Substitutions in a minibinder against proteasome lid subunit RPN8/RPN11

The target is proteasome lid subunit RPN8/RPN11 from Sphingomonadales: MDIEVARQVVETIQREASLAYPHEACGMLLGEGSRIATALPTVNFHPNPEAHFEIDPQALIDAHRAARQGGPQVVGYYHSHPVGTAEPSQTDQAMASGDGRVWAILADGEIRFWQDNPSGFEALSHELVVD

The starting design is a 94-residue minibinder: SIIEELIEKIKKTLSKVFSKKKTEEIIKDIYDIINMKPPYVILALKDLAEDAKETIRKAGKEKGIDEKIVEESAKEIEELVSKLLEEVLREKSQ

Predicted complex (target, then binder):
């Protein structure tokens, strides 16, 4: 088991993806270390949201400011693929900075977790946990 | 690297006003931010600089630190973060 994920994170991502369809839903993963406690939905700021996502810059800045003030850390991001699989697309790979953050990708009801390493995305195993 | 040298200077400046724990929290966030893509890194580092200056002044007042040291530290943080942003952007453009 590589990471722990609160059940509410999966439930939130699934709900937000359904509501955003046929657009990509996106947001941040909040927690600490290898534990993801909260999914924070954000507006998809990309002008072509059916095929791309861009996290709202103000939401990202606010989350980092909150982390500096003792709040939960931004441990990663999530987005949905309205078409395709729960795997990083070529576009996702081009956008990734290789910073070691976790990406959660939802497609067709399935959520998979990936680590954004300098060598590329690597699949992560996870365990669902309760609060 | 030039980036690591700038971060170490930021750490030293923060340590004049903040505890080790608070300093390390800010440094951890800097490492998270510098890996962001433009325009996010630009916005996030500018926000960090403003937040750090505000927090330095508040902590300095609460701890009774010499106001001259507090203002010098706030000014230095702004200068160092600006230089850090320049270097981060230079590396990302290569």
């Amino acid at each position: 088991m590589d990471i722990e994920v609160a059940r509410q994170v999966v439930e939130t991502i699934q709900r937000e993806a359904s509501l955003a369809y046929p657009h990509e839903a996106c947001g941040m993963l909040l927690g600490e270390g290898s534990r993801i406690a909260t999914a924070l939905p954000t507006v998809n700021f990309h002008p072509n949201p059916e095929a791309h996502f861009e996290i709202d810059p103000q939401a990202l800045i606010d989350a980092h400011r909150a982390a500096r003030q003792g709040g939960p850390q931004v441990v990663g991001y999530y987005h949905s693929h309205p078409v395709g699989t729960a795997e990083p697309s070529q576009t996702d790979q081009a956008m990734a900075s290789g910073d070691g953050r976790v990406w959660a990708i939802l497609a067709d009801g399935e959520i998979r977790f990936w680590q954004d390493n300098p060598s590329g995305f690597e699949a992560l195993s996870h365990e669902l946990v309760v609060d | 690297s030039i980036i690591e040298e700038l971060i170490e200077k930021i750490k030293k400046t923060l340590s004049k006003v903040f505890s080790k724990k608070k300093t390390e929290e800010i440094i951890k966030d800097i490492y998270d931010i510098i890996n962001m893509k433009p325009p996010y890194v630009i916005l996030a580092l500018k926000d960090l600089a403003e937040d750090a200056k505000e927090t330095i002044r508040k902590a300095g007042k609460e701890k009774g630190i010499d106001e001259k040291i507090v203002e010098e530290s706030a000014k230095e943080i702004e200068e160092l973060v600006s230089k850090l942003l320049e270097e981060v952007l230079r590396e990302k453009s290569q």

The site on the target includes a helical stretch bearing nonpolar Pro57, Leu60 and Ile61, followed by His64 and the positively charged Arg65 and Arg68. Nearby lie a loop containing Ser97 and Asp99 and a strand carrying Arg101. All structures and binding effects here are computational estimates that await experimental testing.

Each variant is built on and compared with the incumbent, the best design so far. Initially this is the starting design, which cannot be placed reliably on the target.

D47A, in the binder's third helix, is predicted to diminish binding. Alanine removes a negative charge that could complement the target's arginines, but neither design has a dependable pose to support that explanation.

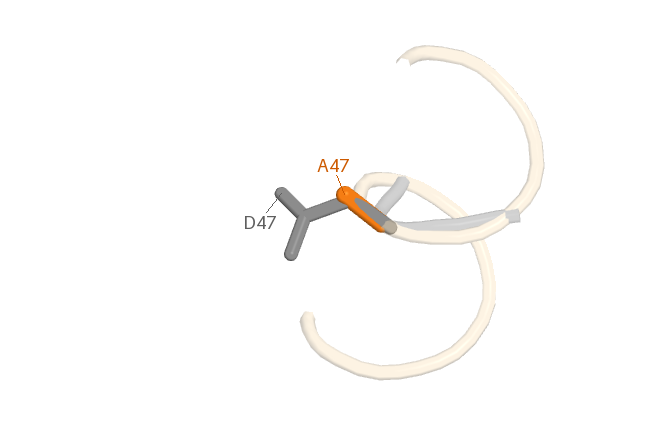
D47A is shown with the old binder laid onto the new pose, the old side chain gray and the new one orange; target residues, otherwise blue, are too distant to draw. These views use one predicted model apiece and draw its polar contacts as dashes; the text follows the consensus of the predictions, so the two can differ.

With L43D, in the same helix, computed binding goes down. Trading a hydrophobic side chain for a carboxylate may make burial costly, although the binder's placement remains too uncertain to tell.

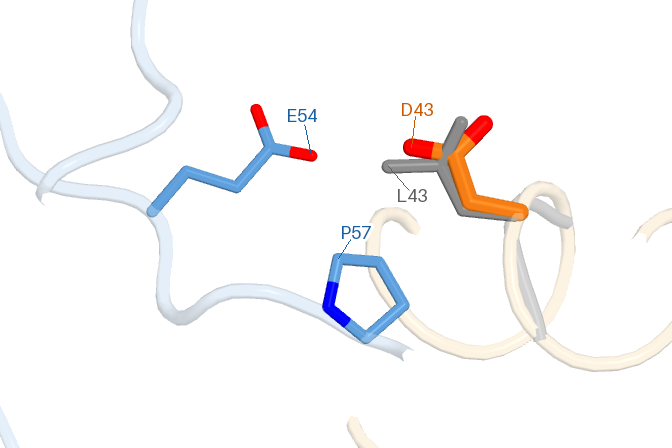
L43D is shown near target Glu54 and Pro57, with the old binder laid onto the new pose.

E25L, in the second helix, is predicted to boost binding greatly. The binder now takes a well-defined position, with its Leu25 against target Arg68. Arginine offers a hydrocarbon stem as well as a charged tip, which may explain why leucine suits this spot. This variant becomes the incumbent.

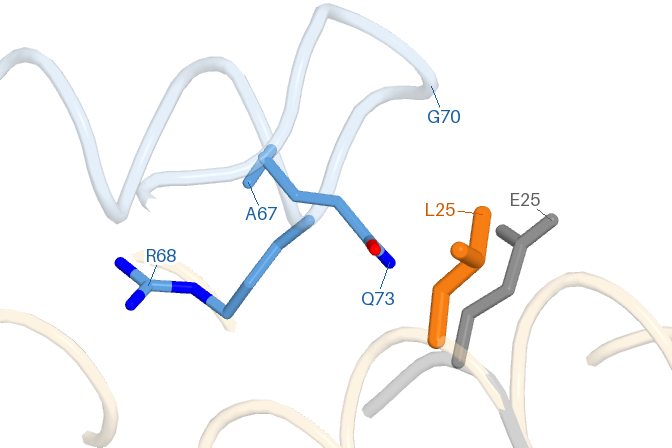
E25L is shown with target Ala67, Arg68, Gly70 and Gln73.

The modelled interface deteriorates sharply with L25N. Asparagine still touches target Arg68, and binder Leu43 gains contact with target Ile61, but binder Lys37 loses its hydrogen bond to the backbone of target Ala94. Since glutamate and asparagine both fare poorly, position 25 appears to prefer a nonpolar side chain.

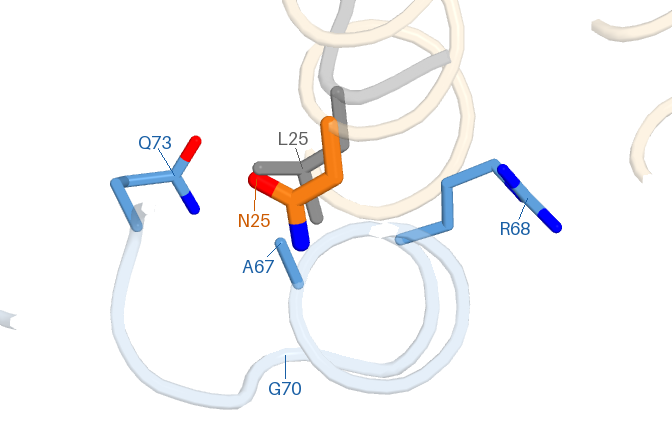
L25N is shown with target Ala67, Arg68, Gly70 and Gln73.

D51H, in the third helix, sends computed binding far down. Histidine keeps the aspartate's contact with target Arg65 but loses its salt bridge to target Arg68. Binder Lys22 also stops hydrogen bonding to the backbone of Arg68. These losses may contribute, or the bulkier ring may simply fit poorly.

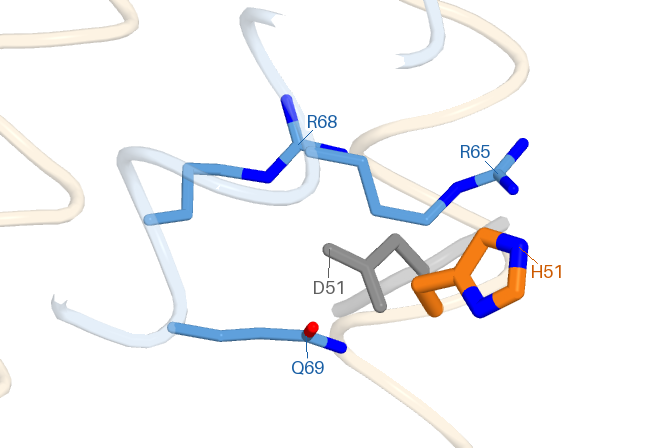
D51H is shown with target Arg65, Arg68 and Gln69.

With N35P, in the loop between the second and third helices, the modelled interface improves. Like asparagine, proline rests against target Asp99 and makes a backbone hydrogen bond to target Ser97. The contacts do not explain the gain, but proline may hold the loop in a useful shape. The substitution is carried forward.

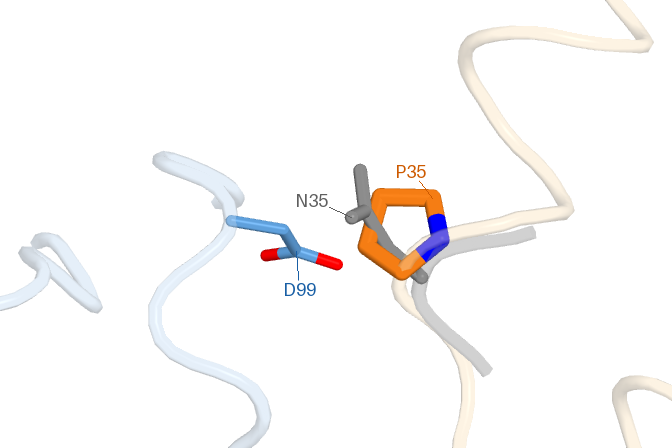
N35P is shown beside target Asp99.

K37P, in the same loop, is predicted to diminish binding severely. The lysine touches target Met95 and hydrogen bonds to the backbone of target Ala94 and Ala96, whereas the variant has no reliable pose. Proline cannot donate hydrogen bonds, and here it may also force an unsuitable backbone shape.

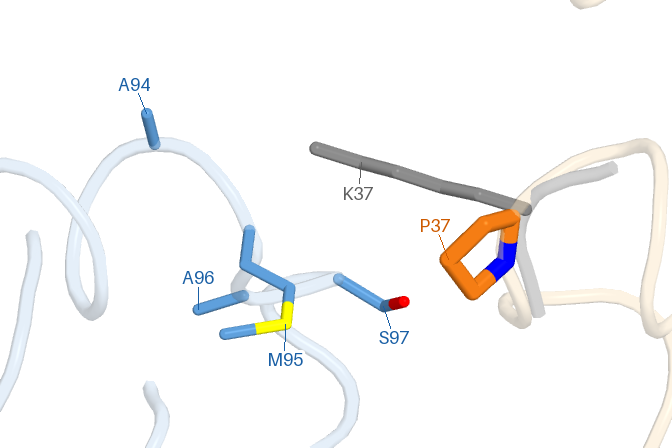
K37P is shown near target Ala94, Met95, Ala96 and Ser97, with the variant laid onto the earlier design's pose.

Computed binding goes down steeply with Y40F/D47T, both in the third helix. The incumbent's Tyr40 lies against target Ile55, Pro57 and Leu60 and hydrogen bonds to the Ile55 backbone. Its Asp47 touches target Ile61 and forms salt bridges with target Arg65 and Arg68. Without the tyrosine hydroxyl and the negative charge, the binder's placement becomes uncertain, and either loss could be responsible.

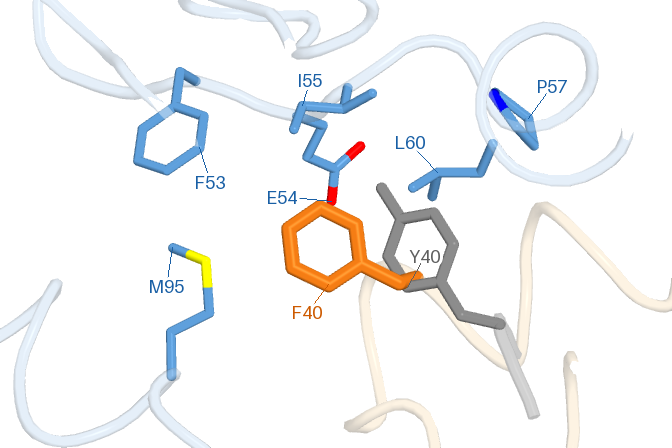
Y40F is shown with target residues including Ile55, Pro57 and Leu60.

D32Q/A44L, spanning the second and third helices, is predicted to boost binding. Binder Gln32 keeps a backbone hydrogen bond to target Arg101 and adds one through its side chain. Where binder Ala44 only grazes target Ile61, leucine nestles against target Leu60, Ile61 and His64, plausibly filling space. Either substitution could supply the gain.

Other contacts shift too. Binder Lys28 gains a salt bridge to target Glu32, and the backbone hydrogen bond to target Ser97 passes from binder Pro35 to Lys37. Binder Ile33 and Met36 lose contact with target His64 and Leu60, respectively. Both substitutions enter the incumbent.

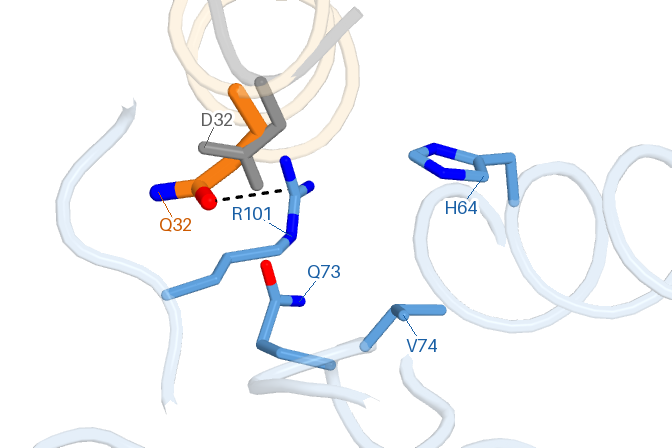
D32Q is shown with target His64, Gln73, Val74 and Arg101.

K37N leaves computed binding about the same. Asparagine preserves the lysine's packing and backbone hydrogen bond with target Ser97, and adds bonds to the backbone of target Met95 and Ala96. New hydrogen bonds may only repay the cost of displacing water. The incumbent keeps its lysine.

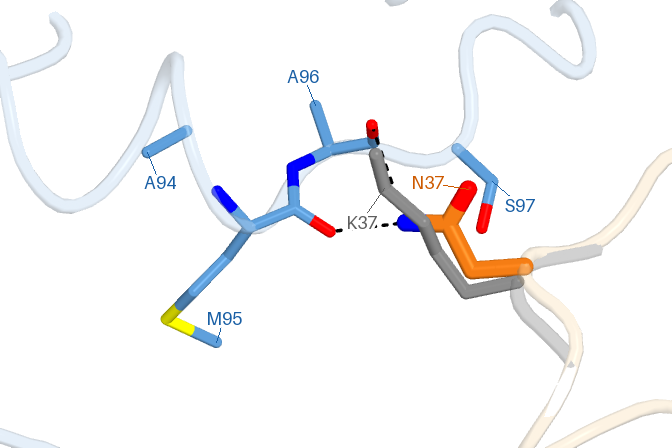
K37N is shown with target Ala94, Met95, Ala96 and Ser97.

With K22T, in the second helix, the modelled interface holds steady. Threonine has no lasting target contact, so the hydrogen bond to the backbone of target Arg68 disappears, as does binder Asp51's packing against that arginine. Both seem dispensable, but the variant is not adopted.

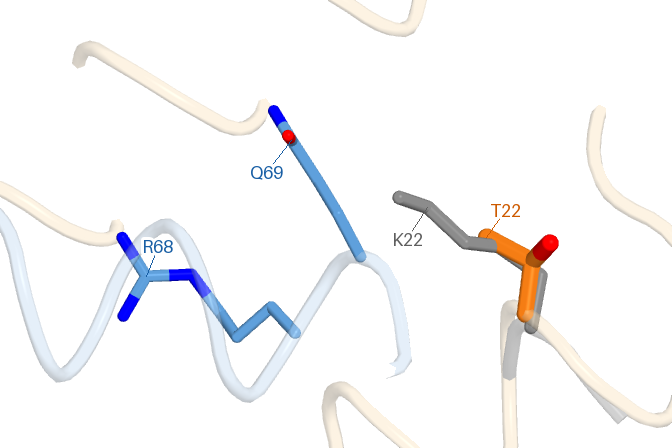
K22T is shown with target Arg68 and Gln69.

D51S is predicted to make little difference to binding and is not retained. Serine merely brushes target Arg65 and Arg68, giving up the salt bridge to the latter. Losing that bridge therefore seems insufficient to explain D51H. Histidine's size or shape is a likelier cause, although the two variants build on different incumbents.

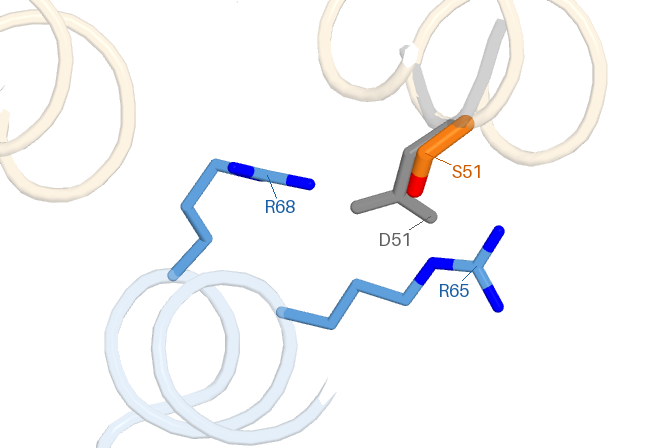
D51S is shown with target Arg65 and Arg68.

Computed binding barely moves with K22R, and lysine stays. Arginine keeps the charge but only skims target Arg68 and Gln69, without the lysine's hydrogen bond, and binder Asp51 again loses its packing against Arg68. Position 22 looks tolerant.

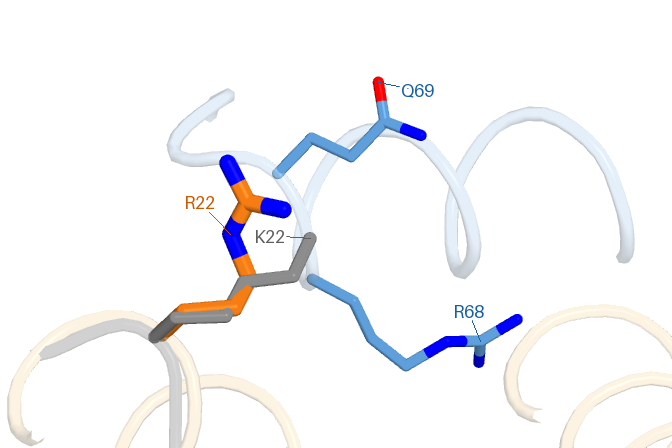
K22R is shown with target Arg68 and Gln69.

I26V, in the second helix, has no clear effect on predicted binding. The smaller valine still meets target Arg68, suggesting that either branched side chain suffices. Binder Lys37 gains a hydrogen bond to the backbone of target Ala94, while binder Gln32 loses one to target Arg101. The incumbent stands.

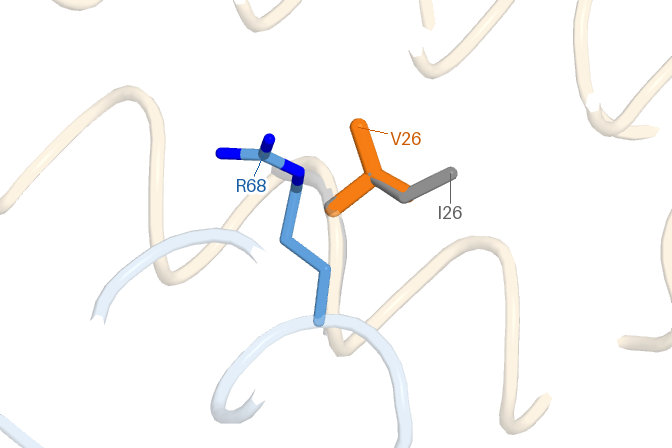
I26V is shown beside target Arg68.

After E54K, in the third helix, computed binding stays level. Glutamate scarcely reaches target Arg65, and lysine makes no persistent contact, while binder Asp51 loses its packing against target Arg68. The charge reversal is probably too peripheral to matter and is set aside.

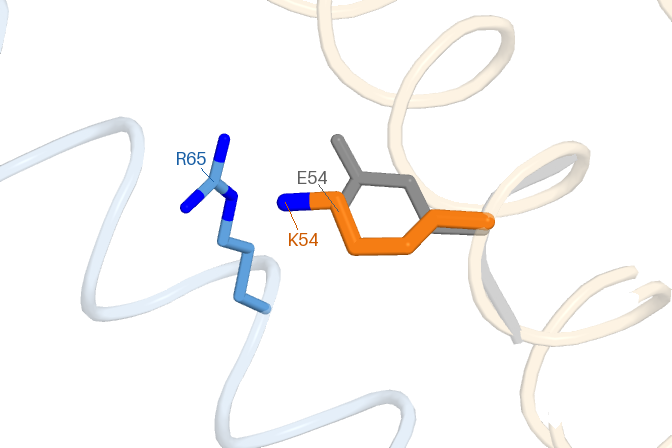
E54K is shown beside target Arg65.

The modelled interface neither improves nor deteriorates appreciably with I26V/T55N. Valine again maintains contact with target Arg68, and the asparagine in the third helix grazes target Gln69, where threonine has no regular partner. Binder Asp51 gains a salt bridge to target Arg65, perhaps offsetting hydrogen bonds lost from binder Lys22 and Gln32. Neither substitution is kept.

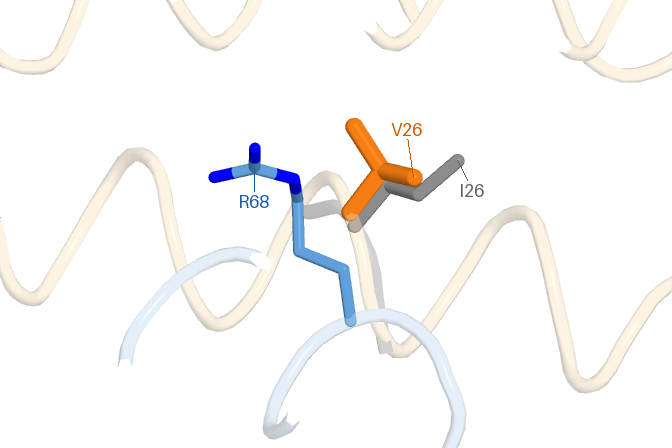
I26V is shown beside target Arg68.

L44F/D47M, both in the third helix, is predicted to diminish binding greatly. Phenylalanine meets target Leu60, Ile61 and His64 as leucine does, but methionine replaces the salt bridges to target Arg65 and Arg68 with glancing contact. Binder Lys37 lets go of target Ser97, and binder Lys22 loses its hydrogen bond. New contacts from binder Met36 to target His64 and binder Asp51 to target Arg65 apparently do not compensate. Lost charge pairing is a plausible cause, though crowding by the aromatic ring cannot be excluded.

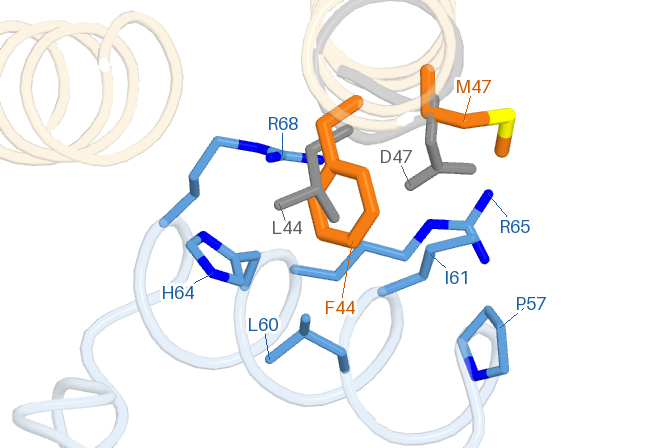
L44F/D47M is shown with target Pro57, Leu60, Ile61, His64, Arg65 and Arg68.

The best design in the series carries E25L/D32Q/N35P/A44L, with a confidently modelled interface and far better predicted binding than the start: SIIEELIEKIKKTLSKVFSKKKTELIIKDIYQIIPMKPPYVILLLKDLAEDAKETIRKAGKEKGIDEKIVEESAKEIEELVSKLLEEVLREKSQ

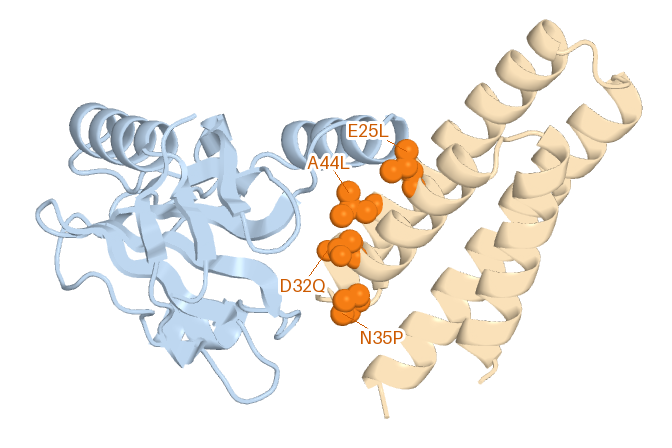
The final complex is shown with the target pale blue, the binder pale orange and side chains that differ from the start as orange spheres.

The predictions favor a binder that surrounds target Arg68 with both nonpolar and acidic side chains. Binder Leu25, Ile26 and Leu48 supply packing, while Asp29, Asp47 and Asp51 supply salt bridges. Leucine at 25 has the clearest support. Aspartate at 47 also looks valuable, since every variant replacing it fares worse, although only D47A changes it alone.

Against the target's nonpolar patch at Pro57, Leu60 and Ile61, the models favor binder Tyr40, Leu43 and Leu44, the last tested together with Gln32, which reaches target Arg101. In the binder's loop they favor proline at 35 and a hydrogen bond donor such as lysine or asparagine at 37. Binder positions 22, 26, 54 and 55 tolerate the substitutions tried. The predictions argue against polar residues at 25, proline at 37, aspartate at 43, histidine at 51 and removing the negative charge at 47.